Engineer: The target is a Bacillales protein annotated as a viral late gene transcription factor 3 zinc ribbon domain-containing protein, possibly just one domain of it: MKIVQVDDKVKIGDFEFYGHIAQKQWCSNCKANLVYYEEFDAYFCPECNEWTESKCSDPNCKYCPNRPYKPF

The starting binder is a nanobody: QVQLVETGGGLVQAGGSLRLSCAASGRTSSIKDMAWFRQAPGTEREFVALIRRSGRTDYADSVKGRFVISRDNDKNMAYLQMNSLKSEDTAIYYCGAALLALAEGYYYLESFDYWGQGTQVTVSS

In silico complex, binder last:
Amino acid sequence: MKIVQVDDKVKIGDFEFYGHIAQKQWCSNCKANLVYYEEFDAYFCPECNEWTESKCSDPNCKYCPNRPYKPF
Amino acid sequence: QVQLVETGGGLVQAGGSLRLSCAASGRTSSIKDMAWFRQAPGTEREFVALIRRSGRTDYADSVKGRFVISRDNDKNMAYLQMNSLKSEDTAIYYCGAALLALAEGYYYLESFDYWGQGTQVTVSS
């Protein structure tokens, strides 16, 4: 799967969102570069399609309650 | 292009509290993460706490439950409330800023783009 970043957007296939590809931060399982998804304020591994940051416990958080089970 | 200035350090008795402040100036809209590190004599500078612009926080295990990091994005300030202080907390505390949000587990010195000069915290027993 091709992953590219142009300015402040990341594209994975047809899926596009604001964020960045971390150049020095890797998934512990598959060693892919981690990707930041700005809308959910969270990093994920694009190869595993798994969030790598836990949800906060704040019920008033603007990000974690809306986070989908899989990044894409 | 960003300057960081720490204040609030001092001498405090064990069990006491202290609140550190970090004022950012310059191109502060580019700052994503702010963090506190500390360095005791004879040791390497170690991570203490981090707060994202979003308000998400993370802490070193040694300070969880005792320290609280917060920030005021409008004033470009970060704060570290230090409670239940121990002699082991004696160190120079440094404020750091990163231009990109950092993933959990990647709070290394080289991940931060700007540093303050540090403020001394001394905990007497």

How does it sit?

Analyst: The structures are computed, not measured, and every verdict on binding comes from a prediction too. Numbering runs sequentially along each chain, not by an antibody scheme.

In the binder's CDR2, Arg52 forms salt bridges with target Asp41 and Glu53 and hydrogen-bonds to the Asp41 backbone. Binder Ser54 meets target Asp41 and Tyr63, and binder Arg56 bonds to the backbone of target Ser54. In CDR3, Leu100, Ala101 and Ala103 rest against target His20, Tyr36 and Tyr43 respectively, while Tyr106 lies along target Gln25 and Trp26. Backbone hydrogen bonds tie this loop to target Gln25, Tyr43 and Glu53.

Engineer: Taking that as the reference, does E104H do anything to binding at all?

Analyst: Not really, it's predicted to be neutral. Binder Glu104 lies against target Glu53, acid beside acid. Histidine removes that pairing and the packing but keeps the backbone hydrogen bond. The reference stays.

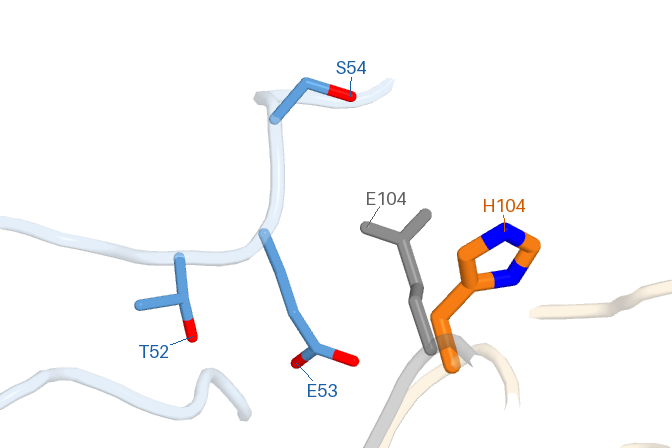
E104H beside target Thr52, Glu53 and Ser54, with the old side chain gray, the new one orange and target residues blue. Dashes in these pictures mark polar contacts in a single prediction; the text follows the consensus of the predictions, so the two can differ.

Engineer: Quick sanity check on E104A: gain, loss, or wash?

Analyst: A predicted wash. Alanine also keeps the backbone bond to target Glu53, suggesting that the main chain matters more here than the side chain.

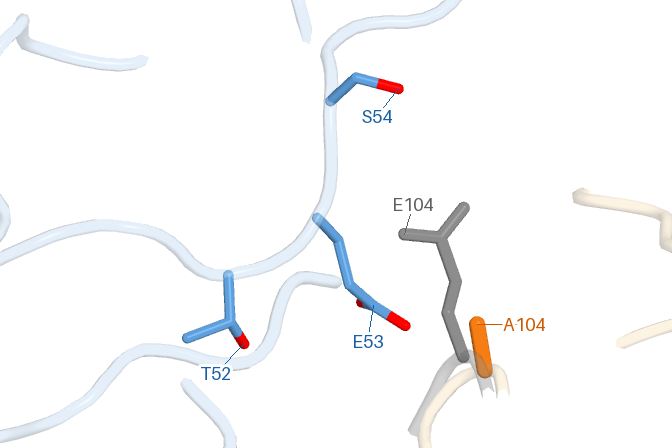
E104A with target Thr52, Glu53 and Ser54.

Engineer: Characterise the effect of A101V on binding.

Analyst: Favourable: predicted binding improves. Like alanine, valine touches target Tyr36 and makes a backbone bond to Tyr43. No new contact explains the gain, though two extra methyl groups may fit this aromatic patch more snugly. This mutant becomes the reference.

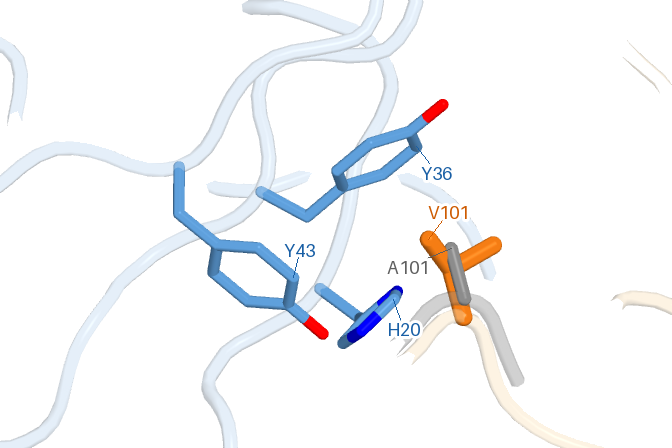
A101V with target His20, Tyr36 and Tyr43.

Engineer: Is R52M+V101H an improvement or a regression?

Analyst: A large predicted regression, with no reliable binding pose. Methionine cannot reproduce Arg52's salt bridges to target Asp41 and Glu53, and histidine puts a polar ring where valine meets Tyr36. Either swap could be responsible.

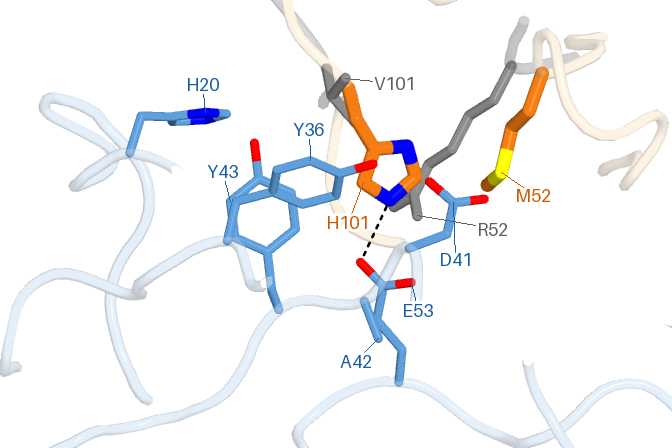
R52M+V101H with target His20, Tyr36, Asp41, Ala42, Tyr43 and Glu53.

Engineer: Is L102D an improvement over the reference?

Analyst: No, it's a big step backward in the prediction. Binder Leu102 only grazes target Gln25, Tyr43 and Glu53, yet with aspartate the complex has no trustworthy arrangement. A negative charge near Glu53 may be unwelcome, or the loop may depend on leucine for its shape.

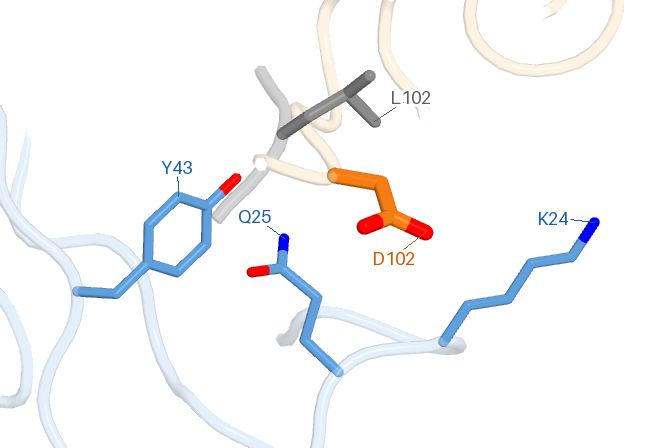
L102D with target Lys24, Gln25 and Tyr43.

Engineer: What would you expect from V101P+E104P?

Analyst: Expect weaker binding, likely. Pro101 reaches target His20 and Tyr36 and retains the bond to Tyr43. Pro104, lacking an amide hydrogen, loses the backbone bond to target Glu53. That is a plausible cost despite new contacts from binder Arg56, but the two swaps can't be separated.

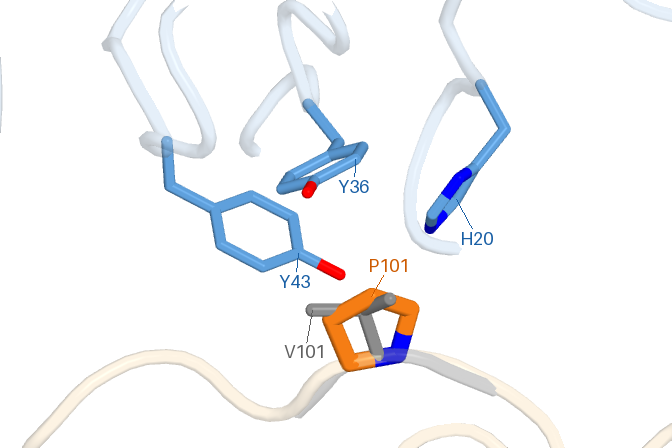
The V101P swap with target His20, Tyr36 and Tyr43.

Engineer: Does S111H change binding at all?

Analyst: Not really, it's neutral as modelled. Binder Ser111 has no lasting contact, and histidine merely brushes target Lys24 and Gln25. Serine stays.

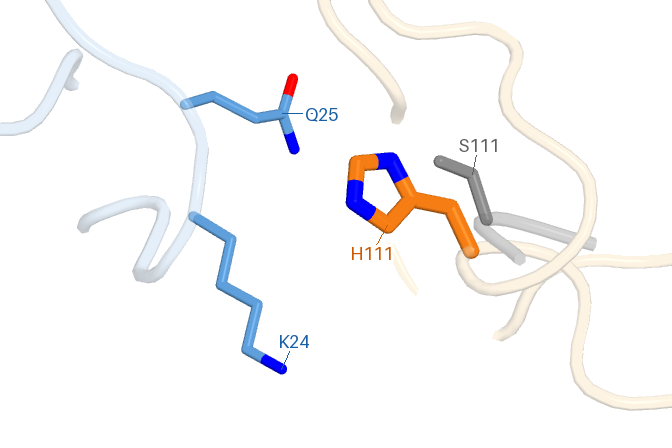
S111H with target Lys24 and Gln25.

Engineer: R52N: gain, loss, or wash?

Analyst: A heavy predicted loss, and the binder can't be placed with confidence. Asparagine is short and neutral, so it cannot bridge target Asp41 and Glu53 as arginine does.

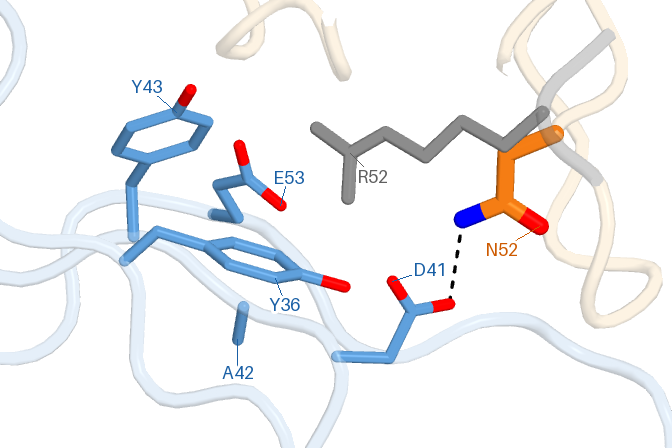
R52N with target Tyr36, Asp41, Ala42, Tyr43 and Glu53.

Engineer: How would you characterise L100Q?

Analyst: Favourable: modelled binding improves. In the current reference, Leu100 has no consistent hold on the target, whereas glutamine's amide hydrogen-bonds to the backbone of target Gln23. Neighbouring Val101 also gains a backbone bond to target Gln25 and contact with Tyr43, so the loop appears better seated. The reference now carries L100Q+A101V.

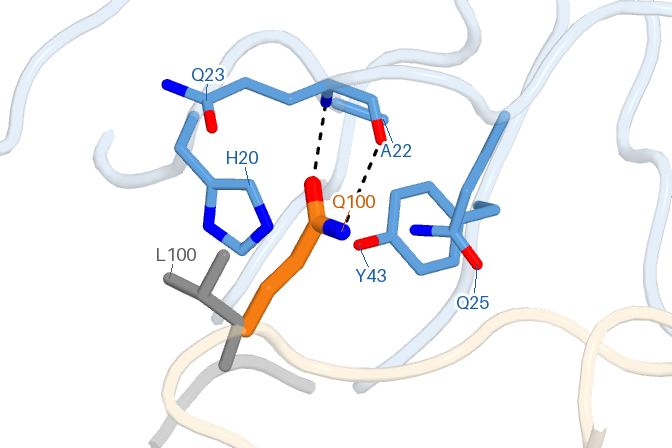
L100Q with target His20, Ala22, Gln23, Gln25 and Tyr43.

Engineer: Is L102F an improvement or a regression against that?

Analyst: A severe predicted regression. Phenylalanine skims the same target residues as leucine, but the contacts just gained by binder Gln100 and Val101 disappear. The bulky ring may unsettle the loop, so being hydrophobic is apparently not enough here.

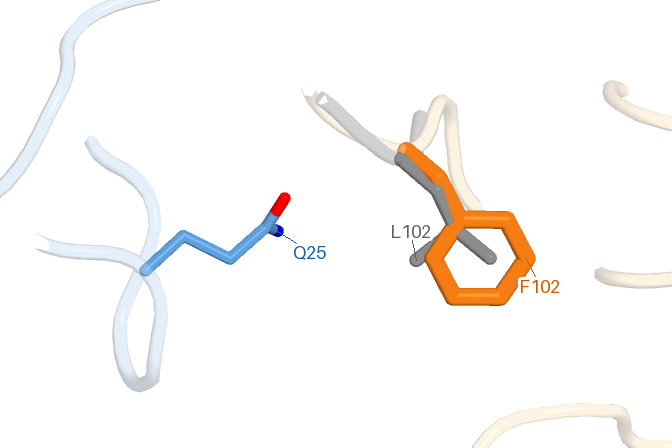
L102F with target Gln25.

Engineer: Does R52Y improve on the reference?

Analyst: No, it's predicted to be far worse, with no dependable docking. Tyrosine offers size and a hydroxyl but no positive charge for target Asp41 and Glu53.

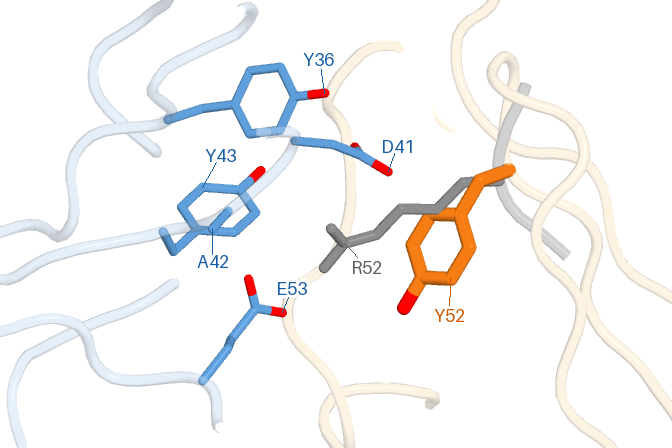
R52Y with target Tyr36, Asp41, Ala42, Tyr43 and Glu53.

Engineer: What would you expect if Y106E were applied?

Analyst: Expect weaker binding. Binder Tyr106 lies against target Gln25 and hydrogen-bonds to the Trp26 backbone. Glutamate keeps only a faint touch on Gln25, and binder Gln100 loses its bond too. The ring probably supplies both a packing surface and the reach for its hydroxyl.

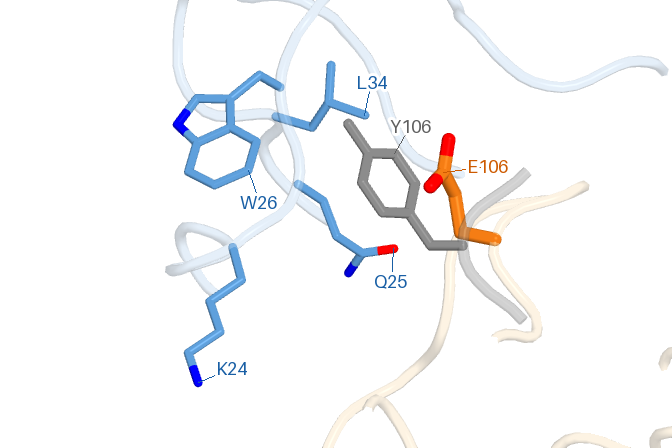
Y106E with target Lys24, Gln25, Trp26 and Leu34.

Engineer: Does going back with V101A do anything to binding?

Analyst: Yes, it's predicted to weaken it greatly. Valine now nestles against target His20, Tyr36 and Tyr43. Alanine loses all that packing and the backbone bond to target Gln25, keeping just the bond to Tyr43. Binder Gln100 also lets go of target Gln23, hinting that these neighbours depend on each other.

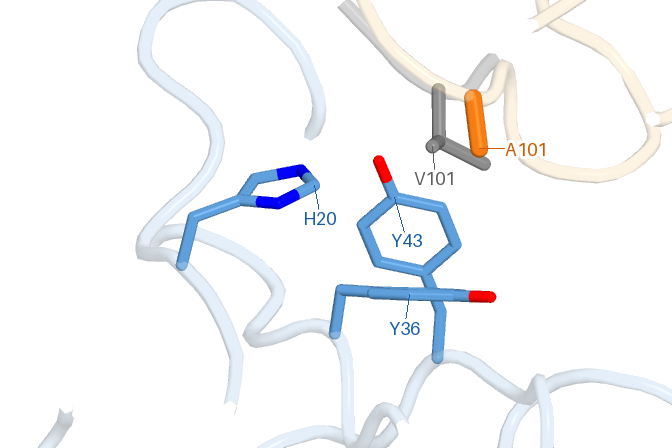
V101A with target His20, Tyr36 and Tyr43.

Engineer: Quick check on V101F: gain, loss, or wash?

Analyst: A predicted loss. Phenylalanine meets the same three target rings and keeps both backbone bonds, so the contacts don't explain it. It may simply be too large for a comfortable fit.

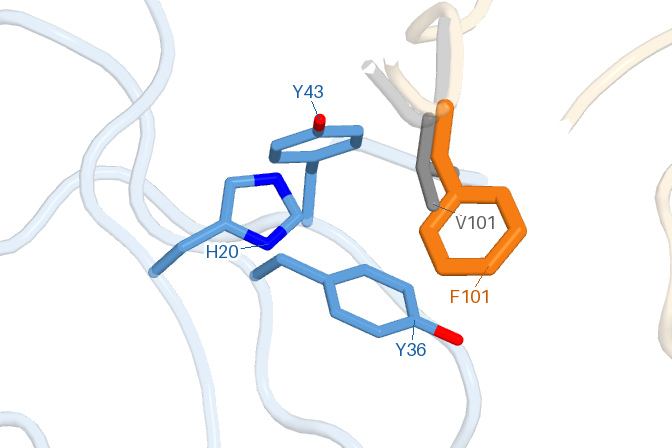
V101F with target His20, Tyr36 and Tyr43.

Engineer: Characterise the effect of R52K+L102M.

Analyst: Unfavourable: predicted binding suffers badly. Lysine keeps the charge but hardly reaches target Asp41, which binder Arg56 engages instead. Met102 is as loosely involved as leucine, while binder Gln100 and Val101 lose hydrogen bonds. Arginine's broad guanidinium group may matter beyond its charge, though this mutant doesn't isolate that.

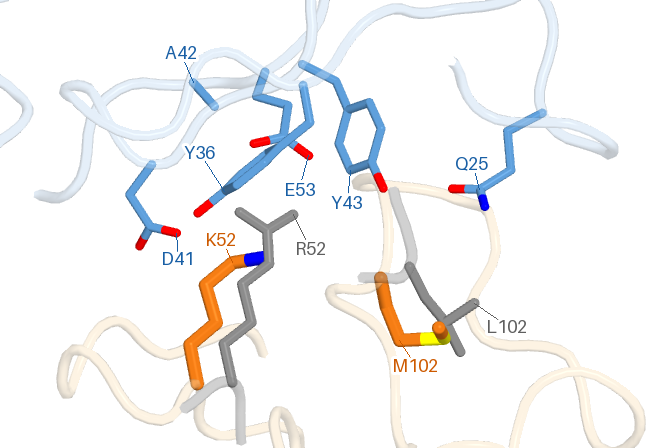
R52K+L102M with target Gln25, Tyr36, Asp41, Ala42, Tyr43 and Glu53.

Engineer: Is V101G an improvement or a regression?

Analyst: Neither; it's predicted to perform on par. Glycine gives up valine's packing but keeps the backbone bonds to both target Gln25 and Tyr43, and binder Arg52 gains contact with Tyr43. Since alanine fares so badly, size alone can't explain this position. Glycine's flexibility may let the backbone stay engaged. Valine stays.

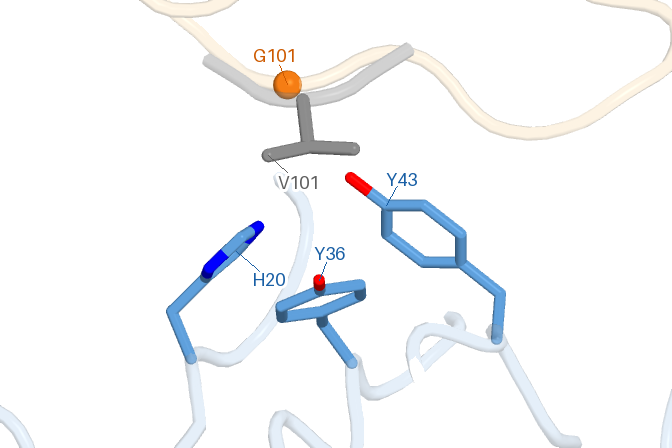
V101G with target His20, Tyr36 and Tyr43.

Engineer: Is A103Q better than the reference?

Analyst: No, it's a predicted step backward. Glutamine keeps alanine's contacts with target Gln25 and Tyr43, reaches Leu34 and Glu53, and hydrogen-bonds to target Thr52. But binder Tyr106 loses its hold on target Gln25 and Trp26, and Gln100 its bond to Gln23. The longer side chain seems to gain at its neighbours' expense.

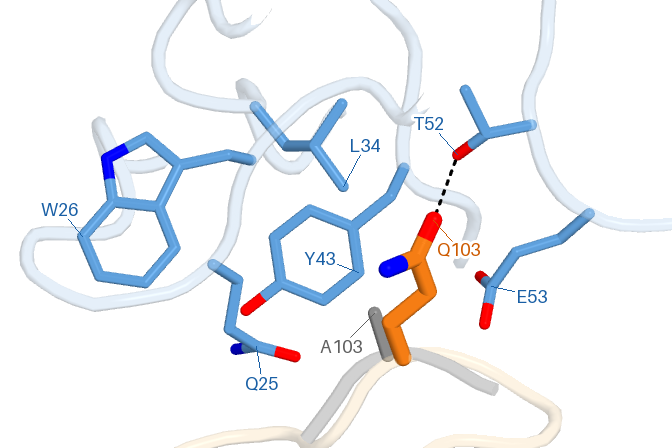
A103Q with target Gln25, Trp26, Leu34, Tyr43, Thr52 and Glu53.

Engineer: What would you expect from R52N on the present reference, with Gln100 in place?

Analyst: Expect much weaker binding again. This time there is a pose, with asparagine hydrogen-bonding to target Asp41 and binder Arg56 forming a salt bridge there. Evidently neither makes up for one arginine spanning both acids.

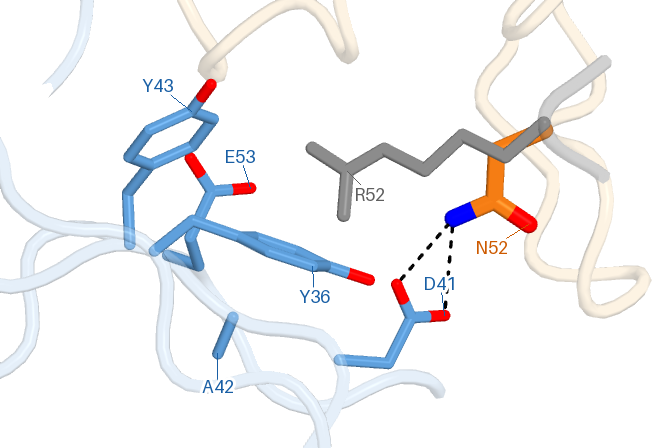
R52N with target Tyr36, Asp41, Ala42, Tyr43 and Glu53.

Engineer: Does L102I+D113Y do anything to binding?

Analyst: Yes, it's predicted to strengthen it. Isoleucine grazes the same target residues as leucine, and binder position 113 makes no persistent contact with either side chain. The visible gain is binder Tyr106 settling against target Trp26. An indirect effect on loop shape is plausible, but neither swap can take the credit alone. Both enter the reference.

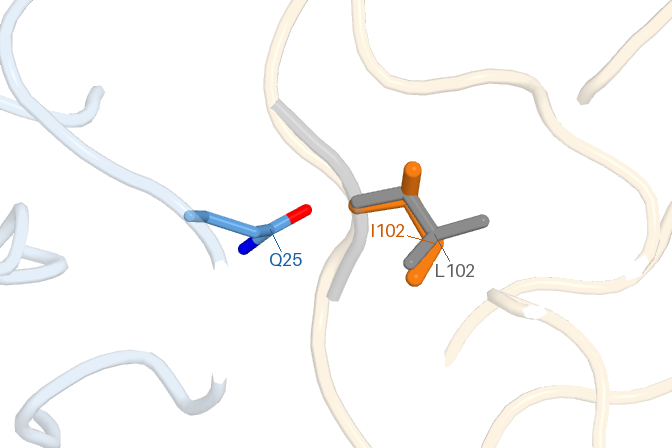
The L102I swap with target Gln25.

Engineer: Which design comes out best overall?

Analyst: That one, carrying L100Q+A101V+L102I+D113Y. Its interface is confidently modelled, and it is predicted to bind far better than the start: QVQLVETGGGLVQAGGSLRLSCAASGRTSSIKDMAWFRQAPGTEREFVALIRRSGRTDYADSVKGRFVISRDNDKNMAYLQMNSLKSEDTAIYYCGAALQVIAEGYYYLESFYYWGQGTQVTVSS

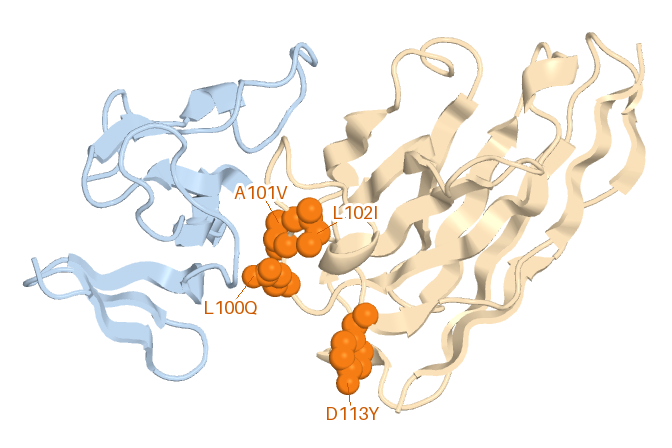
The final complex, with the target pale blue, the binder pale orange and side chains that differ from the start as orange spheres.

Engineer: So what does this target want from a binder?

Analyst: The predictions favour arginine at binder position 52, spanning target Asp41 and Glu53, and a CDR3 whose backbone bonds to target Gln25, Tyr43 and Glu53. Along that loop, they favour glutamine at 100 for the target's Gln23 backbone, compact valine at 101 against His20, Tyr36 and Tyr43, small alanine at 103, and tyrosine at 106 along Gln25 and Trp26. Position 102 is sensitive despite its light contact, and does best with leucine or with isoleucine accompanied by Tyr113. Positions 104 and 111 tolerate the single swaps tried.

The predictions argue against replacing Arg52 or Tyr106, against aspartate or phenylalanine at 102, and against alanine or phenylalanine at 101, although glycine is tolerated there. Proline at 104 is suspect but never tried alone. Above all, they disfavour side chains that gain contacts of their own while breaking the loop's existing hydrogen bonds.